Biochemist: The target is a Thermaceae protein containing a Phage-Barnase-EndoU-ColicinE5/D-RelE like nuclease 3 domain, and our sequence may cover just one domain.

Target sequence: MKLRSSLAIQDKIRQKHQVRLYEVAEAIRDPRRYTRRVEIEAEGTVYIIVGKTKSGRLLRVVYIAKKNGNWLKTALDAYPRDRKMYNRK

Starting nanobody, numbered sequentially rather than by an antibody scheme: QVQLVESGGGLVQAGGSLRLSCAASGSTSSIQEMGWYRQAPGKQRELVAVIVPDLIMTYADSVEGRSTISSDNAKNTVYLQLSSLKPEDTAVYYCNARTPSRGNPYASIGYWGQGTQVTVSS

The predicted pose of the binder on its target:
Amino acid sequence: MKLRSSLAIQDKIRQKHQVRLYEVAEAIRDPRRYTRRVEIEAEGTVYIIVGKTKSGRLLRVVYIAKKNGNWLKTALDAYPRDRKMYNRK
Amino acid sequence: QVQLVESGGGLVQAGGSLRLSCAASGSTSSIQEMGWYRQAPGKQRELVAVIVPDLIMTYADSVEGRSTISSDNAKNTVYLQLSSLKPEDTAVYYCNARTPSRGNPYASIGYWGQGTQVTVSS
């Protein structure tokens, strides 16, 4: 899977959520990750990945699958419900 | 310590293509991301493309659709393929690598190469 980011999204997640792109990559590669398909929007399908970084930080990663590729929308610390679902796997 | 060596620059006609290479050596296992920046005379250094190998890529708007960043992790090398080159792409292109700071995992240390000149003639 290849994921694209914009400069705006990269800056947003760093400034607002203290999330670096390498952490997003680690969370996506977590073999215990939880993935769900959320909704089909006019421009594509939204997915949520909940996965752990190598440091043990649990992230919620949101991307949209469009005709021209997969685009990162946001990444932040997982919500309590995400953690519950991750731990129940 | 990380050392970066760029290659592949040169003189090319508008509409042409170049492939830039950046070989990393030293403590490469700690590299979190690598990228290409460029600086034209009288301008500030600007991002061209960044990769978290081999998963996440970010491109500047000015090169979107005309550039591809890729990596060969076995060789610790990152490539930037530029196509449909314009005179405005004339600049020194610098490779950058970022590693974690030892005292603060949310801070990073940036390493830079010496740069490779790309000149696009009209």

Where is the site?

Structural biologist: It spans the target's N-terminal stretch, including the L3 to S5 strand, and the helix from L21 to R29. The nanobody's CDR2 pairs with the strand and lies against the helix. All structures and binding effects here are computed, not measured.

Biochemist: What does L55Y do in the binder?

Structural biologist: L55, in CDR2, pairs its backbone with target L3 and rests against A25, I28 and R29. Tyrosine is strongly disfavored by the calculation, so the starting design remains the template, our best so far. The mutant cannot be placed reliably, leaving poor fit of the larger ring as a guess.

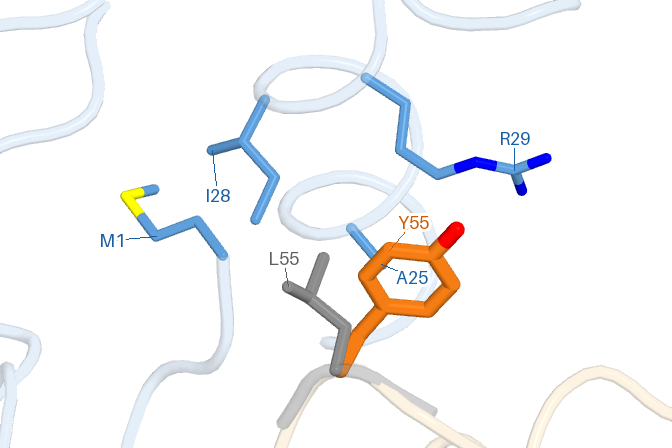
L55Y, with the old side chain gray, the new one orange and target M1, A25, I28 and R29 blue. Only one of the repeated predictions is pictured each time, with dashes for its possible hydrogen bonds; a bond that most other predictions lack is treated as absent in the text.

Biochemist: What about R102E?

Structural biologist: R102, in CDR3, has no consistent contact with the target. The predicted effect is neutral, and the template stays. Glutamate finds no lasting partner either, probably explaining why reversing the charge matters so little.

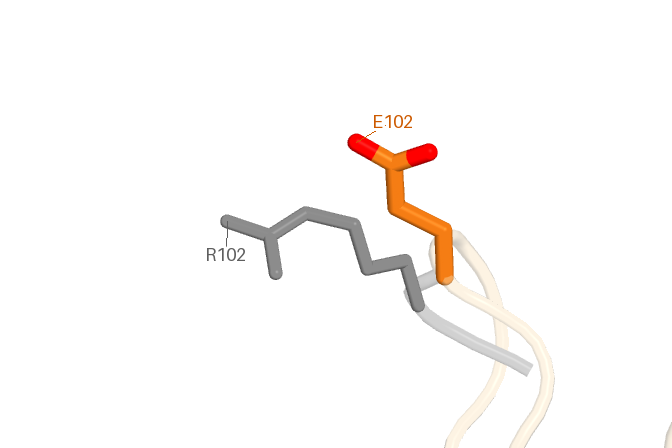
R102E, with no target residue near enough to draw.

Biochemist: And Y106R?

Structural biologist: Y106, also in CDR3, only grazes target R20. The calculation favors this mutant, which becomes the template. Arginine forms a salt bridge with target E23 and a hydrogen bond to the Q18 backbone, while its own backbone bonds to R20. These polar contacts apparently outweigh the nearby positive charge of target R57.

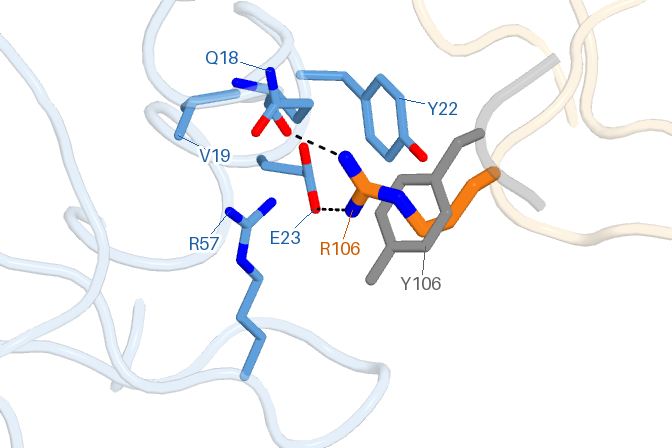
Y106R with target Q18, V19, Y22, E23 and R57.

Biochemist: How does L55Y fare on this template?

Structural biologist: Leucine still pairs with target L3 and contacts A25, I28 and R29. The predicted effect is again strongly negative, so leucine stays. Tyrosine preserves the pairing and hydrogen-bonds to target R29, but loses I28. Binder P53 loses its bond to R29, and binder R106 its bond to Q18. The ring likely cannot settle where leucine does and shifts the interface.

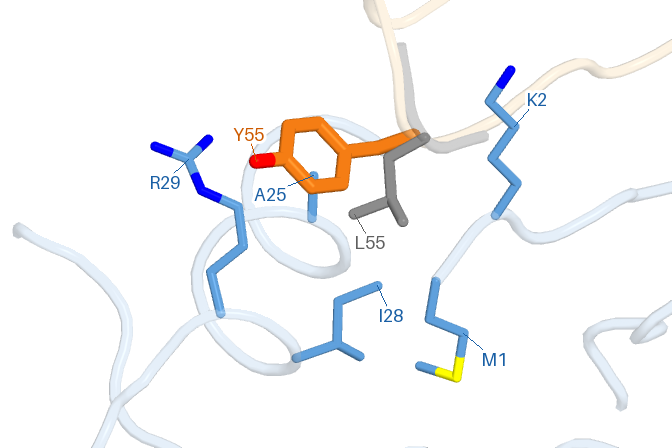
L55Y with target M1, K2, A25, I28 and R29.

Biochemist: What happens with R98P?

Structural biologist: R98, in CDR3, sits near the like charge of target R20. Proline is heavily disfavored by the calculation and is dropped. No dependable bound arrangement emerges. Proline restricts the backbone and lacks an amide hydrogen, so it may distort the base of CDR3, outweighing any relief from repulsion.

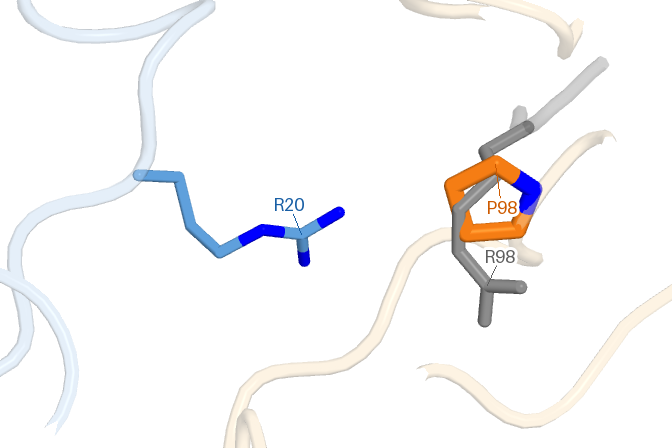
R98P with target R20.

Biochemist: And V52Y?

Structural biologist: V52, in CDR2, lies against target L21 and Y22. The predicted effect is large and negative, so the template keeps valine. Tyrosine touches target Y22 and A25 but leaves L21, and binder P53 loses its bond to target R29. The ring is probably too bulky this close to the helix.

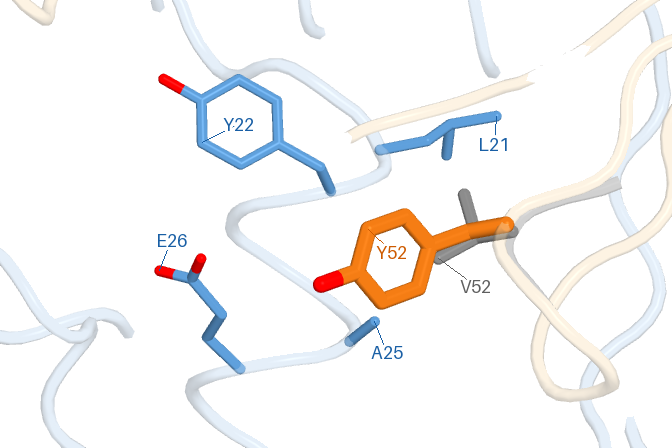
V52Y with target L21, Y22, A25 and E26.

Biochemist: What does Q32R do?

Structural biologist: Q32, in CDR1, leans on target Y22. The predicted effect is positive, and Q32R joins Y106R in the template. Arginine keeps that packing and makes a hydrogen bond to Y22, which glutamine makes in the starting design but lacks in the Y106R mutant. A long side chain with a flat, charged tip may suit the aromatic ring.

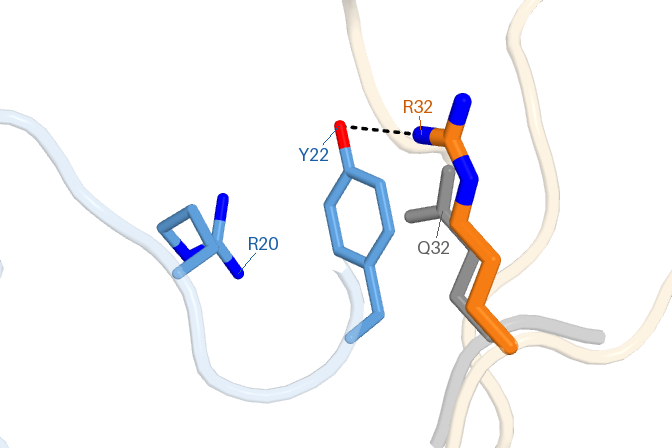
Q32R with target R20 and Y22.

Biochemist: How about L55I?

Structural biologist: L55 has its backbone on target L3 and its side chain among A25, I28 and R29. The calculation disfavors isoleucine, so it is not kept. Those contacts survive, but binder P53 and D54 lose their backbone hydrogen bonds to target R29 and K2, respectively. The altered shape may nudge its neighbors out of position.

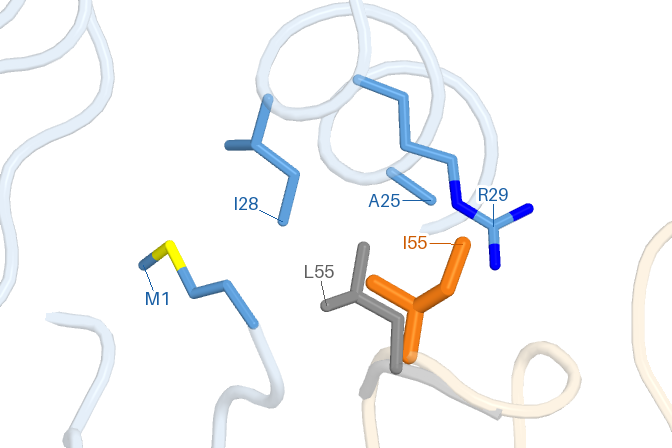
L55I with target M1, A25, I28 and R29.

Biochemist: And next door, D54T?

Structural biologist: D54 forms salt bridges with target K2 and R29, and its backbone bonds to K2. This mutant is strongly disfavored by the calculation, and aspartate remains. Threonine hardly reaches either partner. The cause could be the missing charge, or a branched side chain that suits this part of CDR2 poorly.

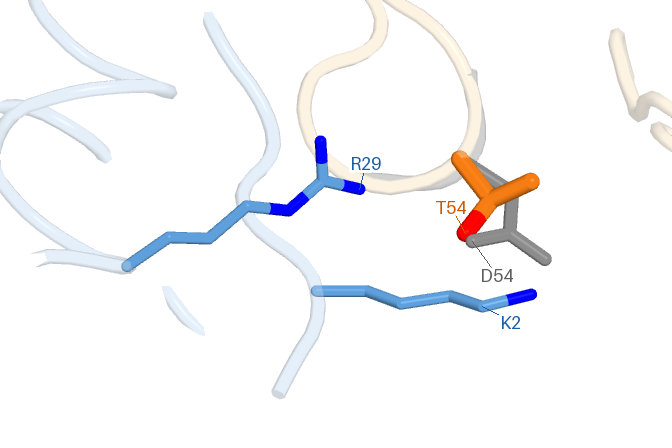
D54T with target K2 and R29.

Biochemist: What about R32I?

Structural biologist: R32 both packs against target Y22 and hydrogen-bonds to it. The predicted effect is negative, so arginine stays. Isoleucine retains only the packing, though the backbone of binder P105 picks up a bond to Y22. Hydrophobic contact alone seems to offer less here than arginine's reach and polar tip.

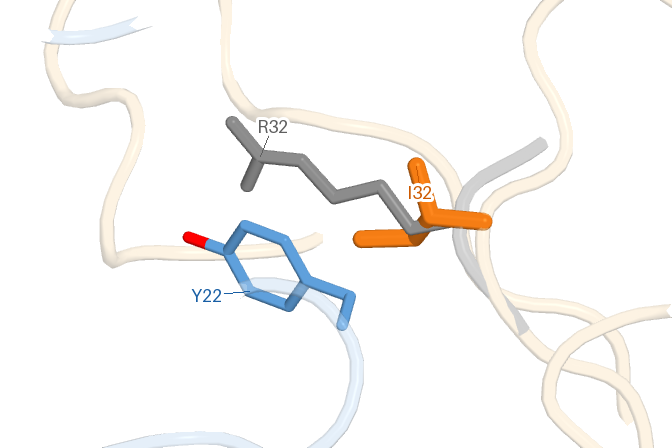
R32I with target Y22.

Biochemist: What comes of P53L?

Structural biologist: P53, in CDR2, meets target R29 through a backbone hydrogen bond. Leucine is favored by the calculation and enters the template. It keeps that bond and adds packing against target Y22 and A25, so covering more of the helix is the likely benefit. Elsewhere, binder T58 trades packing on target S5 and S6 for a bond to the S5 backbone, and binder R32 loses its hydrogen bond to Y22.

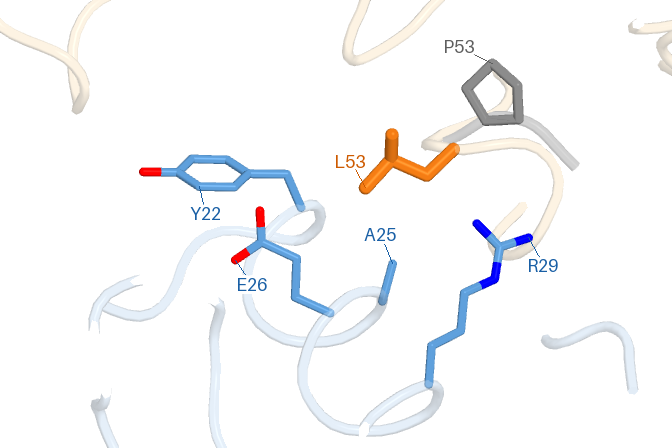
P53L with target Y22, A25, E26 and R29.

Biochemist: How does D54N fare?

Structural biologist: In this template, D54 holds target K2 through a backbone hydrogen bond and a salt bridge. The prediction is essentially unchanged, and aspartate stays. Asparagine keeps the backbone bond and replaces the salt bridge with a hydrogen bond. Charge thus looks dispensable, suggesting that threonine's problem is shape, although the templates differ.

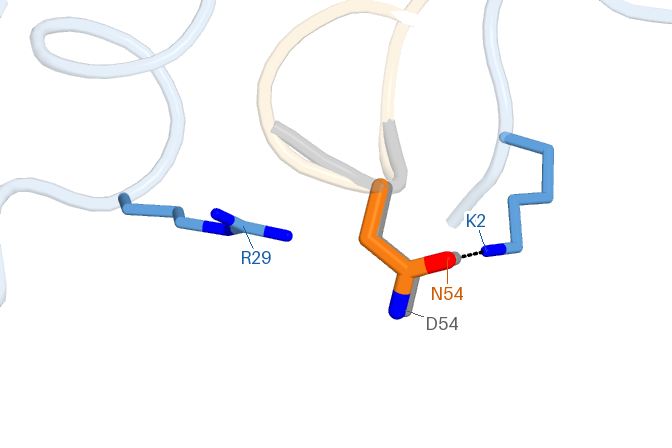
D54N with target K2 and R29.

Biochemist: And P105S?

Structural biologist: P105, in CDR3, just brushes target Y22. The calculation has no real preference, so proline remains. Serine's contact is equally marginal, suggesting that proline's rigidity contributes little here.

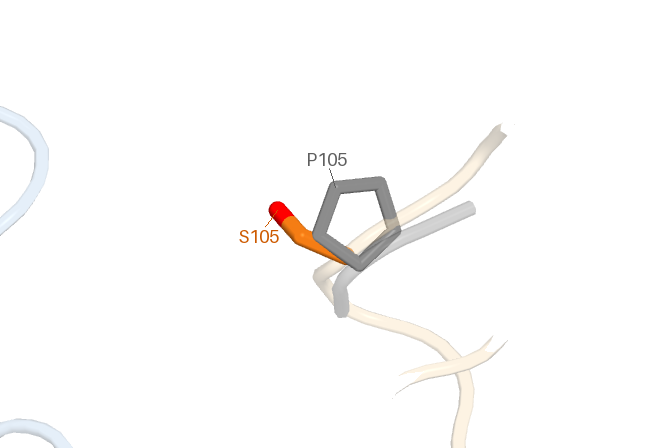
P105S, with no target residue close enough to show.

Biochemist: What about P105R?

Structural biologist: Proline starts from the same glancing contact with target Y22. The predicted effect is again neutral, and the template stands. Even the long arginine only skims Y22, so this position probably lies at the fringe of the interface.

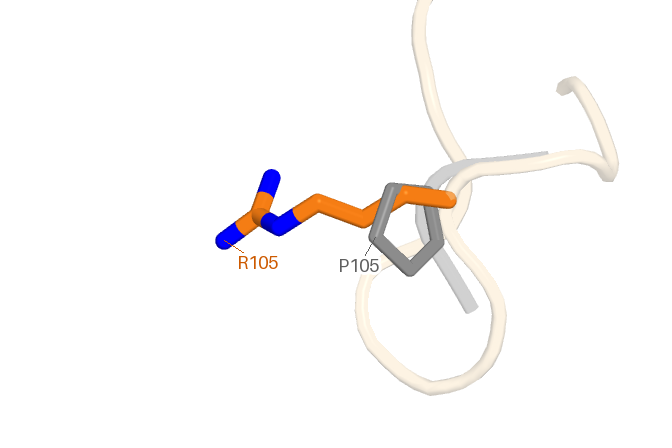
P105R, with no target residue within drawing range.

Biochemist: What does V52A do?

Structural biologist: V52 contacts target L21 and Y22. The mutant comes out about level in the calculation and is not adopted. Alanine keeps both contacts. Binder E33 gains bonds to the backbone of those residues and binder R32 a salt bridge with target E26, while binder L53 loses target Y22 and binder R106 loses target Q18. Gains and losses may cancel, and the position appears to tolerate shrinking much better than enlargement.

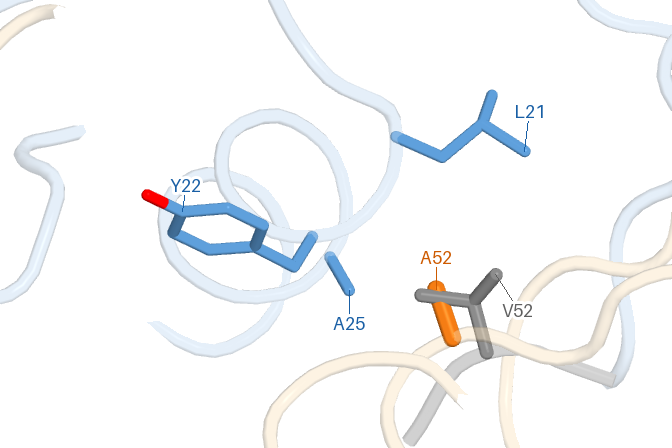
V52A with target L21, Y22 and A25.

Biochemist: And M57I?

Structural biologist: M57, in CDR2, lies against target K2 and pairs with the backbone of L3 and S5. There is little predicted change, so methionine stays. Isoleucine preserves all this and also touches target R4. The backbone pairing, which either residue supplies, is probably what counts.

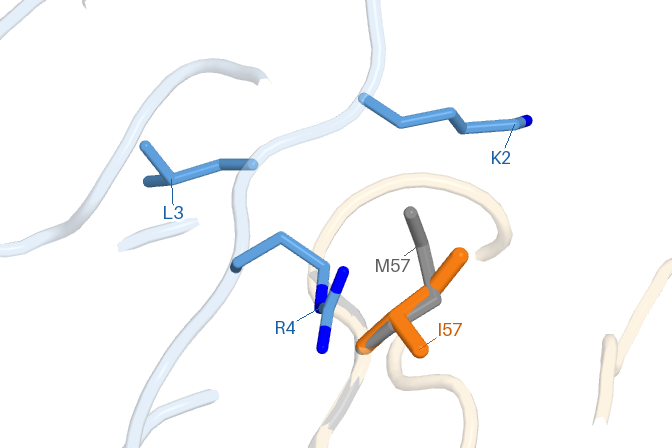
M57I with target K2, L3 and R4.

Biochemist: How about L55V?

Structural biologist: L55 still pairs with target L3 and nestles against A25, I28 and R29. The predicted effect is neutral, and leucine is retained. Valine keeps these contacts, and binder T58 regains packing on target S5 and S6. Valine branches near the backbone just as isoleucine does, so branching alone cannot explain L55I. Their own contacts do not distinguish them, and the template now carries P53L, which may matter.

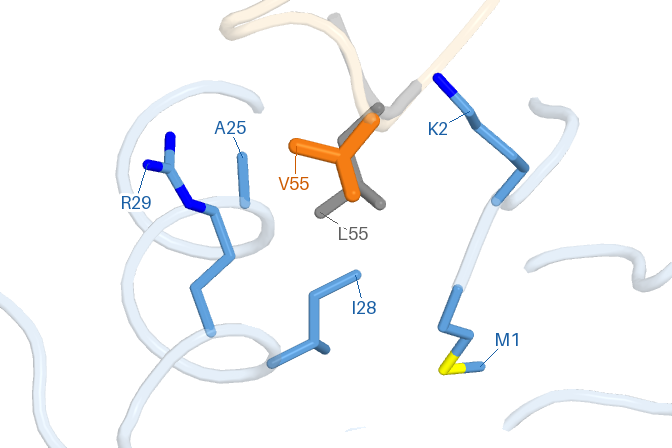
L55V with target M1, K2, A25, I28 and R29.

Biochemist: Which design is best overall?

Structural biologist: Q32R+P53L+Y106R. The calculation favors it strongly over the start, and its interface is predicted with confidence.

Final sequence: QVQLVESGGGLVQAGGSLRLSCAASGSTSSIREMGWYRQAPGKQRELVAVIVLDLIMTYADSVEGRSTISSDNAKNTVYLQLSSLKPEDTAVYYCNARTPSRGNPRASIGYWGQGTQVTVSS

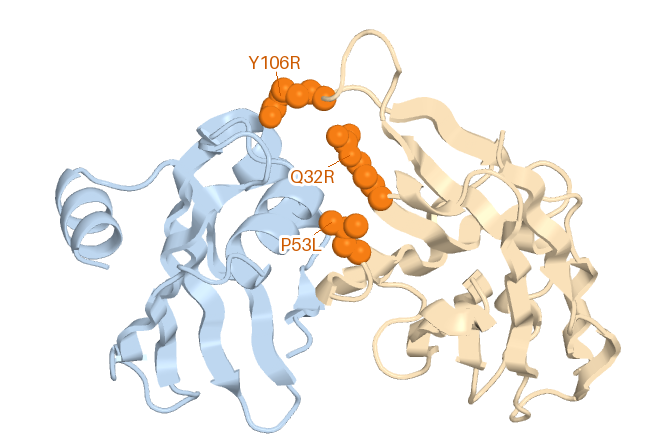
The final complex, with the target pale blue, the binder pale orange and the side chains of Q32R+P53L+Y106R as orange spheres.

Biochemist: So what does this target want from a binder?

Structural biologist: The predictions favor an interface centered on CDR2, with the backbone at binder positions 55 and 57 paired to the target strand. Binder I56 sits against target L3, L21, V24 and A25, while binder L47, T58, Y59 and E64 cover target R4, S5, L7 and Q10, though no mutant tests these positions.

Against the helix, they favor a small side chain at binder position 52, leucine at 53, and leucine or valine at 55. Position 54 accepts aspartate or asparagine facing target K2. Arginine is preferred at 32, against target Y22, and at 106, where it reaches target E23 and Q18. The edits tried at 57, 102 and 105 make little predicted difference.

The predictions argue against tyrosine at 52 or 55, threonine at 54 and proline at 98, and less strongly against isoleucine at 32 or 55.